Edits to a nanobody designed against Se29

The target is Se29, from Alphabaculovirus: MNDVVEALTLAQIFTSLRLYHRAISCYNLAVHFFNLLKAHKQLDGSIIKMIDEKILKCVKKCQKLKNTIFINQSTKHYNQSTKQIFTLL

The starting nanobody, numbered sequentially along its chain, is: EVQLVESGGGLVQPGGSLRLSCAASGFTLSRAPMAWFRQAPGKEREGVSGIYGSNGLGYYADSVKGRFTISSDNAKNTVYLQMNSLRPEDTAVYYCARVEEDGGLYDPLKFKYYWGKGTLVTVSS

The two are predicted to dock like this:
Amino acid sequence: MNDVVEALTLAQIFTSLRLYHRAISCYNLAVHFFNLLKAHKQLDGSIIKMIDEKILKCVKKCQKLKNTIFINQSTKHYNQSTKQIFTLL
Amino acid sequence: EVQLVESGGGLVQPGGSLRLSCAASGFTLSRAPMAWFRQAPGKEREGVSGIYGSNGLGYYADSVKGRFTISSDNAKNTVYLQMNSLRPEDTAVYYCARVEEDGGLYDPLKFKYYWGKGTLVTVSS
């Protein structure tokens, strides 16, 4: 449990600092620790469902961060191309 | 009750230095996840630096890396932000924040912070 809390705390700090690759790594690490909890504990179905819901939220956050990285890279490429066009005009 | 009080802001010339302090009460600072944010006029609040973990490692936004240093003094229950080589674009209200202790375990999509009142830093000739 401490490992999950630590990974999620770092993920939120890194997200706030716009360190998105590091944030994604921490969310993936949190998912890993959640899966270890399910594998190494005899948990009832309601607790497993709650863990799975948290895993899903972490996965959704990772996808959001990946999309942000992609949009930022695509915008940078587009602006560079636009600048070249204006320079030729 | 968690309370955070920033101090040390002021007017400084470009290239100058300031040290911000954040006095914490209502919790023990040791190993608590802490961060500095800033908000310039007309802009959204942005993260500047964070400190967390057993070894007290500092983390930094790319825009301040190499110029700013976060640290803590557990005996004084105080977090510091040393700001060197200040630039006009560093002008902002600086906020100290504590990240909720569960790290988002309750809801990983929801960021929860306890905020200070802020201290103004103006970098201008």

All structures and outcomes here are computed predictions, and none is an experimental measurement.

Step 1 combines G50N in CDR2 with V99R, G104K and D107S in CDR3, and ranks far lower than the starting design, which remains the baseline. No reliable pose emerges, so any explanation rests on the old contacts. The binder's Gly50 and Val99 lie near target Ile13, and its Gly104 near target Leu8, hydrophobic neighbours that may suit polar or charged replacements poorly. Serine also cannot make the salt bridge from binder Asp107 to target Lys57.

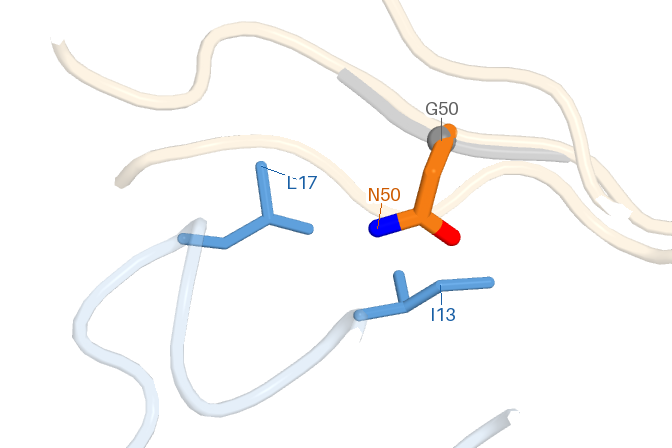
G50N laid onto the earlier pose beside target Ile13 and Leu17, with the old side chain gray, the new one orange and target residues blue. In every panel, a dashed line is a polar contact in that particular model; the text follows the consensus of the predictions, so the two can differ.

Step 2 makes V99I, G103A, G104L and F111P, all in CDR3, and ranks higher. The binder's Ile99 rests against target Gln12 and Ile13, which valine only grazed. Its Leu104 reaches target Met50 and makes a backbone hydrogen bond to target Lys54. Binder Ala103 touches the target only lightly, and Pro111 keeps phenylalanine's contact with target Gln12. Added nonpolar bulk plausibly improves the fit, although no single edit can be credited. All four are carried into the new baseline.

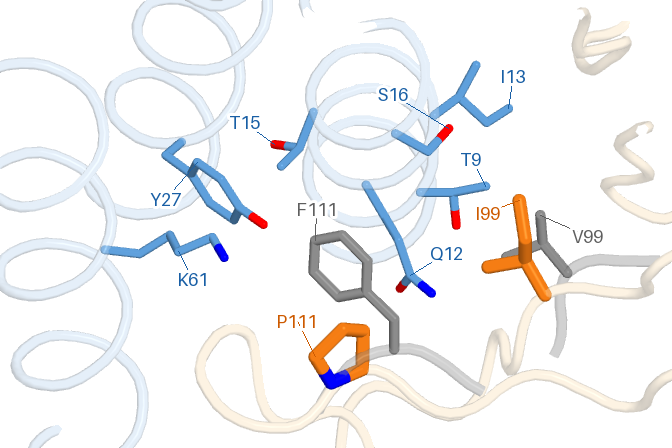
F111P and V99I, with target Thr9, Gln12, Ile13, Thr15, Ser16, Tyr27 and Lys61.

With L104F, P108N, L109W and Y113K, step 3 ranks lower. The binder's Pro108 and Leu109 had covered a patch formed by target Tyr27, Cys58 and lysines including Lys57 and Lys61. Neither asparagine nor tryptophan stays in contact there, and binder Lys113 gives up tyrosine's contact with target Gln12. The binder's Phe104 takes over part of the patch, apparently without making up for these losses.

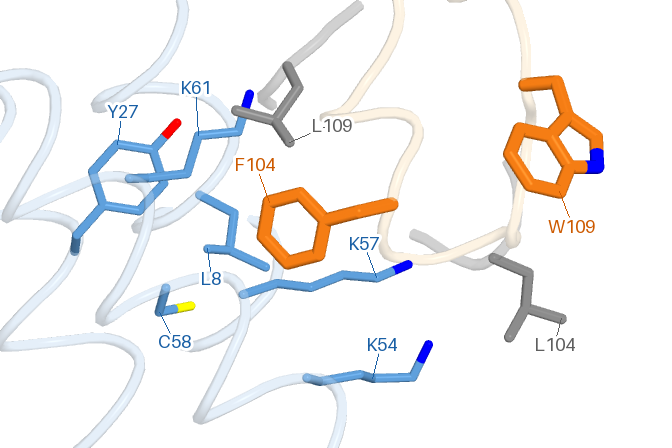
L104F and L109W, with the old binder laid onto the new pose, near target Leu8, Tyr27, Lys54, Lys57, Cys58 and Lys61.

Step 4 introduces L104H, Y106E and Y113S and falls lower than the baseline. The binder's Tyr106 had lain against target Leu8, Gln12 and Tyr27, with hydrogen bonds to Tyr27 and, through its backbone, Lys54. Glutamate keeps none of this. Binder His104 only brushes target Lys54, and Ser113 disengages. The nanobody moves and loses its salt bridge to target Lys57, perhaps because CDR3 has shed so much nonpolar surface at once.

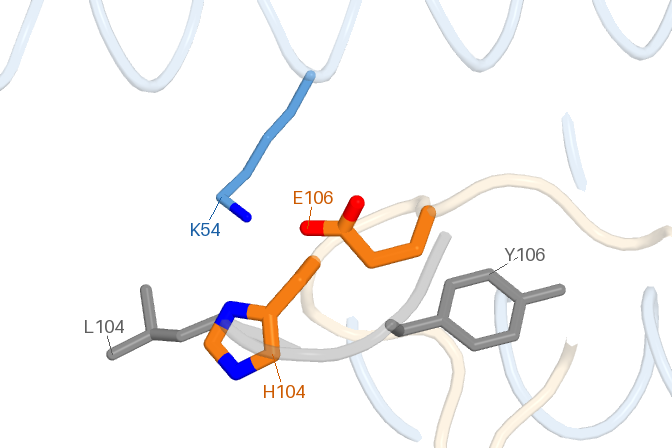
L104H and Y106E near target Lys54, with the old binder laid onto the new pose.

The edits of step 5, Y59S, A103L, L109I and Y113E, give a design that ranks far lower. Its placement is too uncertain for new contacts to be read. In the baseline, Tyr59 of the binder's CDR2 covers target Leu10, Ile13 and Phe14, and serine is probably too small and polar to do so. The other edits may also contribute.

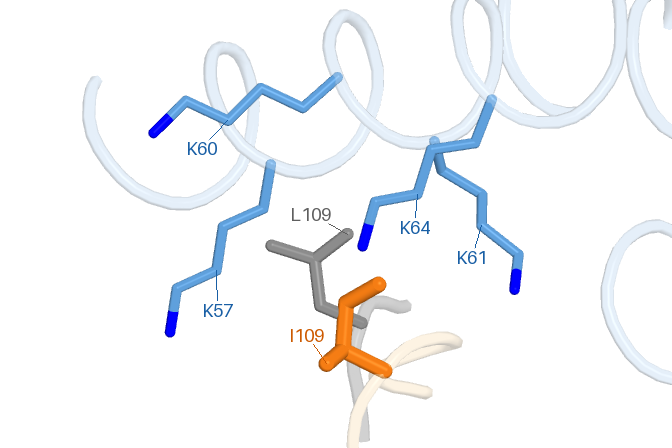
L109I laid onto the earlier pose, with target Lys57, Lys60, Lys61 and Lys64.

Step 6 tries Y59R, P108L and P111Q, and the ranking is lower. Binder Arg59 keeps target Phe14 but loses Leu10 and Ile13, and it brings a positive charge close to target Arg22, which probably repels it. Binder Leu108 leaves proline's site around target Cys58 for Leu8, and the neighbouring Asp107 loses its salt bridge. The binder's Gln111 preserves the contact with target Gln12.

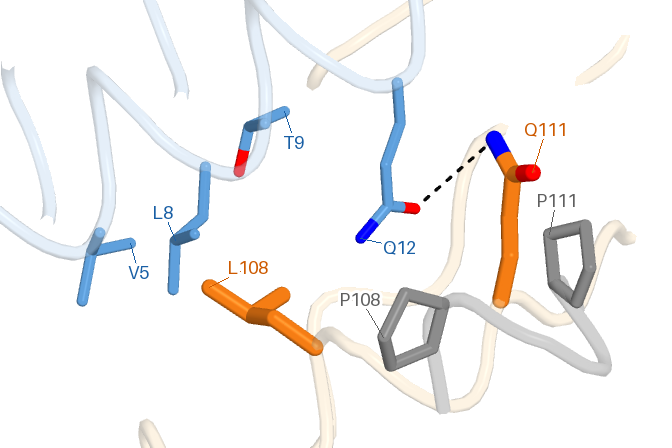
P108L and P111Q, with the old binder laid onto the new pose, near target Val5, Leu8, Thr9 and Gln12.

Step 7, comprising Y52K, Y59E, L104I and Y106L, ranks lower. The binder's Tyr52 in CDR2 had spanned target Glu6, Thr9, Leu10 and Ile13, whereas lysine reaches only Leu10. Binder Glu59 forms a salt bridge with target Arg22 but uncovers Leu10 and Ile13. In CDR3, Ile104 turns to target Leu8 and Gln12, and Leu106 retains only the backbone bond to target Lys54. The new charge pair seems a poor exchange for the lost aromatic contacts.

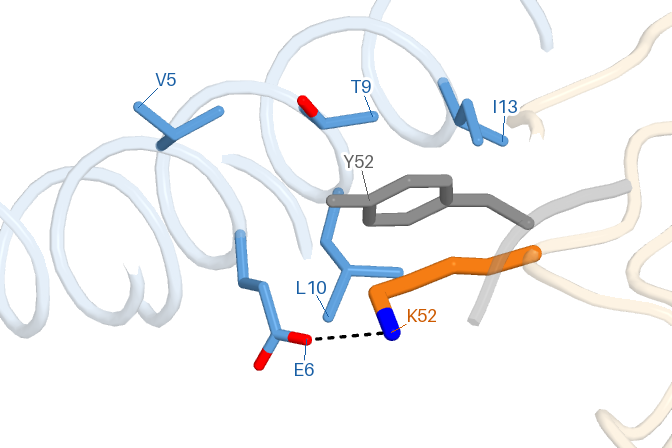
Y52K, with target Val5, Glu6, Thr9, Leu10 and Ile13.

Step 8 places arginines in CDR3 through L105R, L109R and Y113R, and ranks lower. None of them holds a contact with the target. The binder is displaced, and its Leu104 and Tyr106 lose their backbone bonds to target Lys54. Repulsion is a reasonable guess, since the leucine at binder position 109 had rested among target Lys57, Lys60, Lys61 and Lys64.

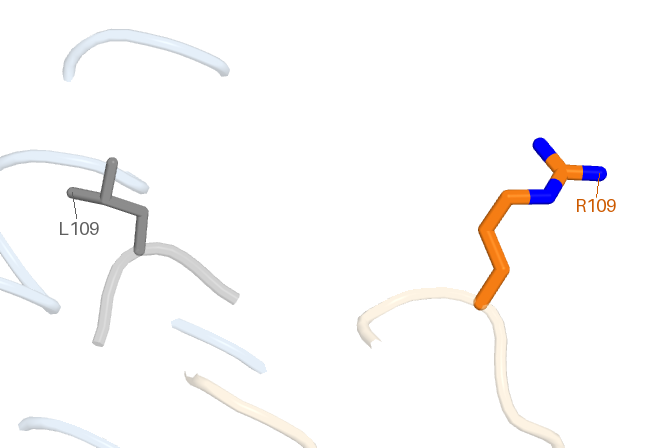
L109R, with the old binder laid onto the new pose and no target residue close enough to be drawn.

G50L, Y59D, Y106L and Y113F make up step 9, which places lower than the baseline. Binder Leu50 covers target Leu10, Ile13 and Phe14, while Asp59 keeps Phe14 and pairs with target Arg22. However, the nanobody settles differently, and its Tyr52 loses target Thr9 and Ile13, possibly crowded by the leucine that replaces glycine. Binder Leu106 again keeps only its backbone bond, and Phe113 makes no lasting contact.

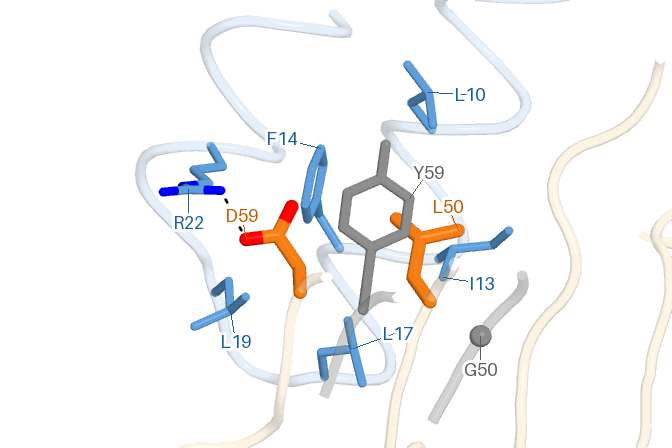
Y59D and G50L, with target Leu10, Ile13, Phe14, Leu17, Leu19 and Arg22.

Step 10 brings P33L, Y52T, P108L and L109Q, and the design ranks far lower. Leu33 in the binder's CDR1 extends proline's contact with target Thr9 to Leu10 and Ile13, but the short Thr52 only skims target Leu10. Binder Leu108 moves to target Leu8, with backbone bonds to Gln12 and Lys61, and Gln109 scarcely reaches target Lys61. Binder positions 104 and 106 lose their bonds to target Lys54. Disturbing CDR2 and CDR3 together may explain the size of the drop.

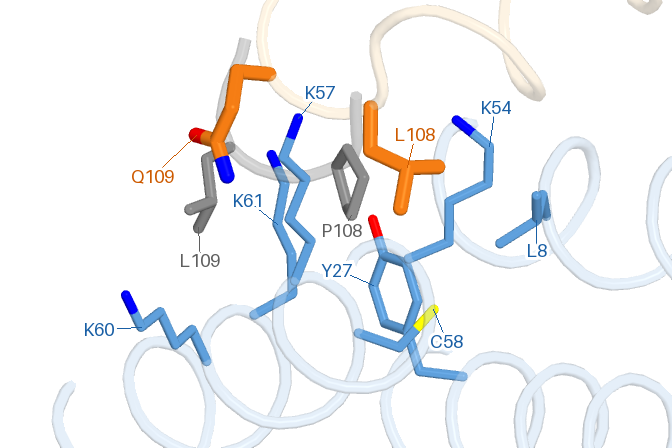
P108L and L109Q, with target Leu8, Tyr27, Lys54, Lys57, Cys58, Lys60 and Lys61.

For step 11 the edits are Y52R, L105V, P111F and Y113Q, and the result ranks far lower. Binder Arg52 gains a salt bridge with target Glu6 and keeps Thr9, but abandons Leu10 and Ile13. The binder's Val105, Gln113 and restored Phe111 all fail to engage the target. As in step 7, a new charge pair does not appear to compensate for exposing hydrophobic residues.

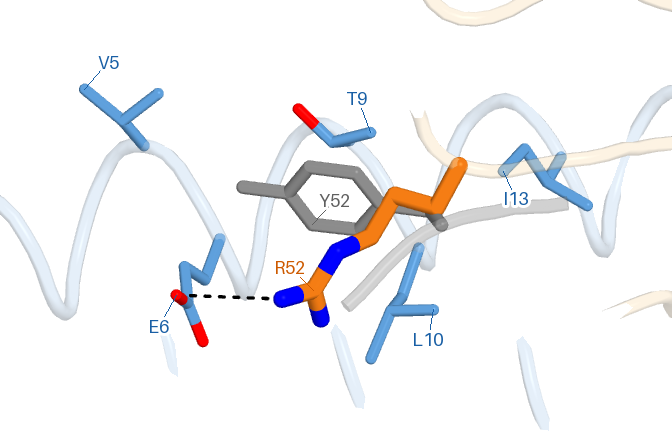
Y52R, with target Val5, Glu6, Thr9, Leu10 and Ile13.

Step 12 makes L105S, Y106I and P111D and ranks about level with the baseline, which is retained. The binder's Leu105 had little contact to lose. Its Ile106 keeps target Leu8 and the backbone bond to Lys54, though not Gln12 or Tyr27. Binder Asp111 stays against target Gln12 and adds a salt bridge to Lys61. Gains and losses may cancel, and the tyrosine at binder position 106 seems replaceable.

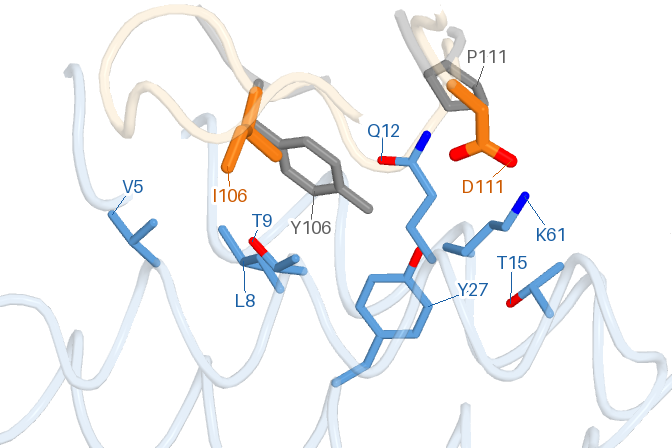
Y106I and P111D, with target Val5, Leu8, Thr9, Gln12, Thr15, Tyr27 and Lys61.

Step 13, with E100I, L109I and K110Q, ranks higher and becomes the baseline. Binder Ile109 sits against target Tyr27, Lys57 and Lys61, where leucine had met only lysines. The rest of CDR3 rearranges: Glu101 reaches target Val5, Leu104 lies along target Leu8, Thr9 and Gln12, and Leu105 meets target Met1 and Val5 and bonds to Lys54 through its backbone. Binder Ile100 and Gln110 make no persistent contact, so the contacts do not explain their roles. L109I also appeared in step 5, so its own effect remains unresolved.

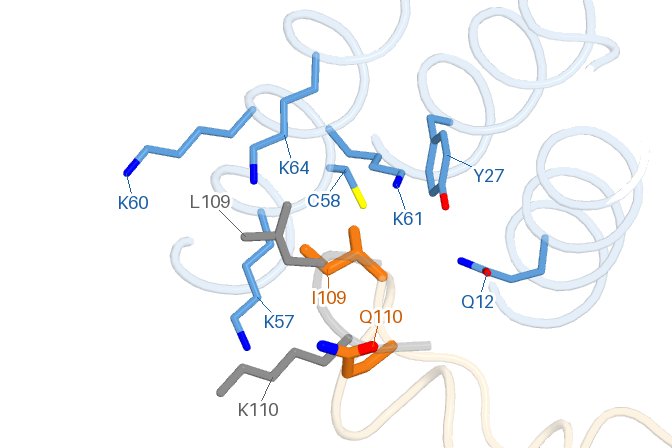
L109I and K110Q, with target Gln12, Tyr27, Lys57, Cys58, Lys60, Lys61 and Lys64.

Step 14 applies Y52S, Y59D, L104F and Y113R to this baseline and ranks far lower. Binder Ser52 keeps only a faint touch on target Leu10, and Asp59 again trades Leu10 and Ile13 for a salt bridge with target Arg22. The binder's Phe104 leaves target Leu8, Thr9 and Gln12 for Met1 and Met50, while its Arg113 remains peripheral. The nanobody is repositioned, plausibly because both CDR2 tyrosines are gone.

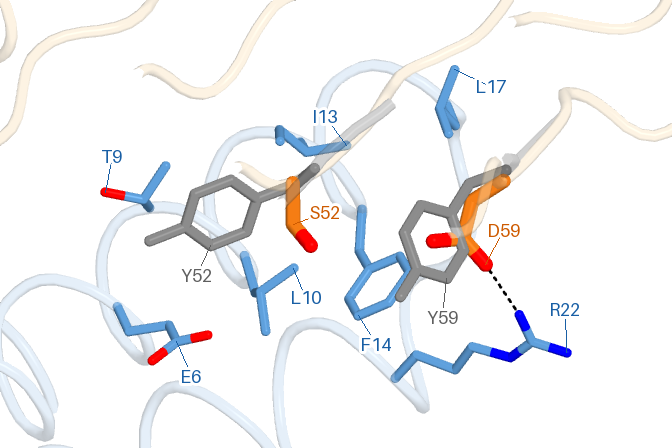
Y59D and Y52S, with target Glu6, Thr9, Leu10, Ile13, Phe14, Leu17 and Arg22.

A far lower rank follows G50D, Y52N, L104S and P108L in step 15. Binder Asp50 hydrogen-bonds to target Ser16, but puts a charge against Ile13 that may be costly to bury. The binder's Asn52 only grazes the surface that tyrosine covered, Ser104 detaches, and Leu108 retains target Leu8 while losing Lys54, Lys57 and Cys58. Both loops thus give up nonpolar contact, a likely cause of the decline.

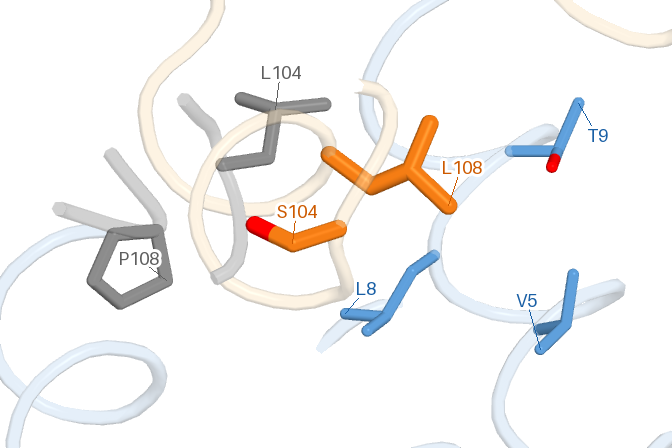
P108L and L104S, with the old binder laid onto the new pose, near target Val5, Leu8 and Thr9.

Step 16 combines Y52I, L105S and Y106D, and the rank is essentially unchanged, so the baseline stands. Binder Ile52 still covers target Thr9, Leu10 and Ile13, suggesting that hydrophobic bulk matters more here than an aromatic ring. The pose changes, with the backbones of binder Ser105 and Asp106 bonding to target Lys61 and Lys64, respectively, instead of Lys54. In the framework, Phe37 and Gly47 lose target Ser16, while Glu44 gains a salt bridge to target Arg18.

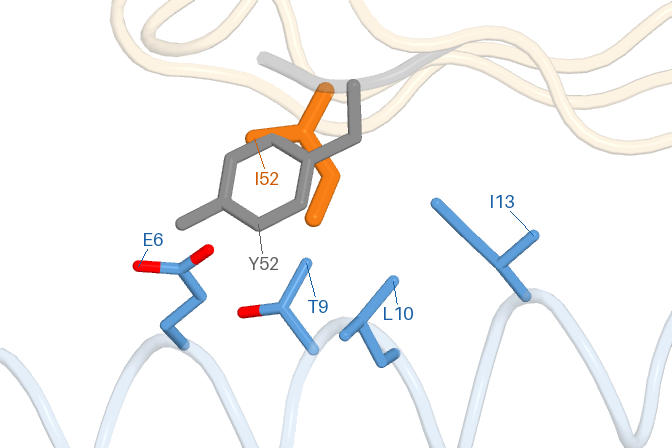
Y52I, with target Glu6, Thr9, Leu10 and Ile13.

Step 17 makes L104E, P108W and I109M and ranks lower. Binder Glu104 holds none of leucine's contacts, as might be expected of a charge replacing a group that lay against target Leu8. The binder's Trp108 keeps target Leu8, Lys54 and Cys58 but loses Lys57 and the backbone bond to Gln12. Its Met109 no longer meets target Tyr27, and its Asp107 loses the salt bridge. Larger or more flexible side chains may fit this turn less closely.

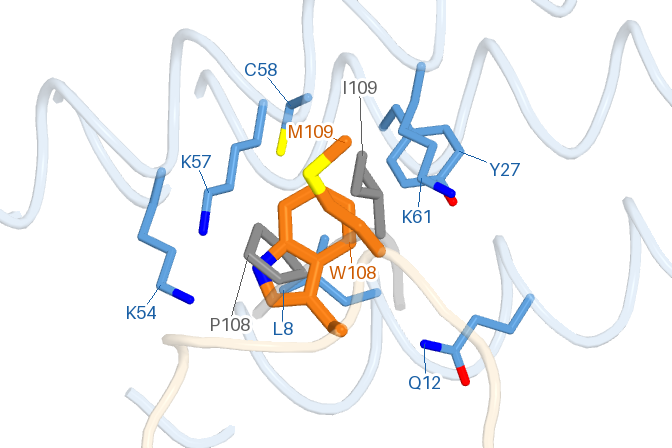
P108W and I109M, with target Leu8, Gln12, Tyr27, Lys54, Lys57, Cys58 and Lys61.

The best design overall comes from step 13 and carries V99I, E100I, G103A, G104L, L109I, K110Q and F111P. It ranks higher than the start, and its interface is predicted with confidence.

Its sequence is: EVQLVESGGGLVQPGGSLRLSCAASGFTLSRAPMAWFRQAPGKEREGVSGIYGSNGLGYYADSVKGRFTISSDNAKNTVYLQMNSLRPEDTAVYYCARIIEDALLYDPIQPKYYWGKGTLVTVSS

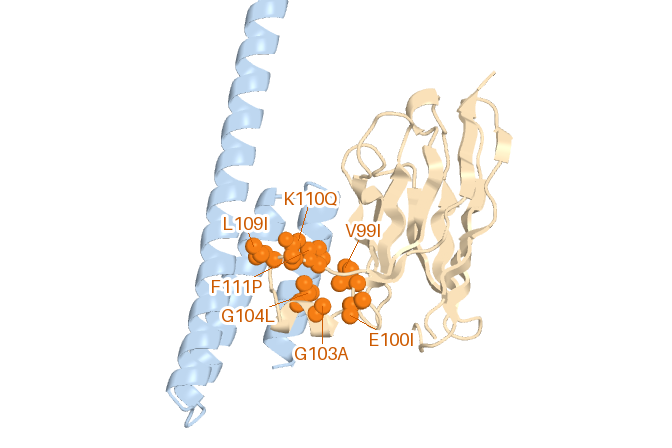
The final complex, with the target pale blue, the binder pale orange and side chains that differ from the start as orange spheres.

The predictions favor a binder that covers two largely nonpolar areas of Se29, although edits always came in groups and individual preferences are inferred. Over target Thr9, Leu10, Ile13 and Phe14, they favor tyrosine at binder position 59 and a bulky hydrophobic residue at 52, either tyrosine or possibly isoleucine. The binder's Pro33, Ile99 and a small Gly50 complete this side, with framework Phe37 and Gly47 against target Ser16.

Over target Leu8, Tyr27, Cys58 and the nearby lysines, the predictions favor leucine at binder position 104, proline at 108 and isoleucine at 109. Binder Asp107 pairs with target Lys57, Pro111 rests on target Gln12, and the CDR3 backbone bonds to target Lys54. Binder positions 105, 106 and 111 tolerate some polar or acidic replacements. Every variant that replaces binder Tyr113 ranks lower, which its slight contacts do not explain.

The predictions argue against short polar or charged side chains at binder positions 52, 59 and 104, against replacing Pro108, and against added positive charge facing the target's lysines or Arg22. New salt bridges to target Glu6 or Arg22 bring no predicted gain when they come at the expense of hydrophobic contact.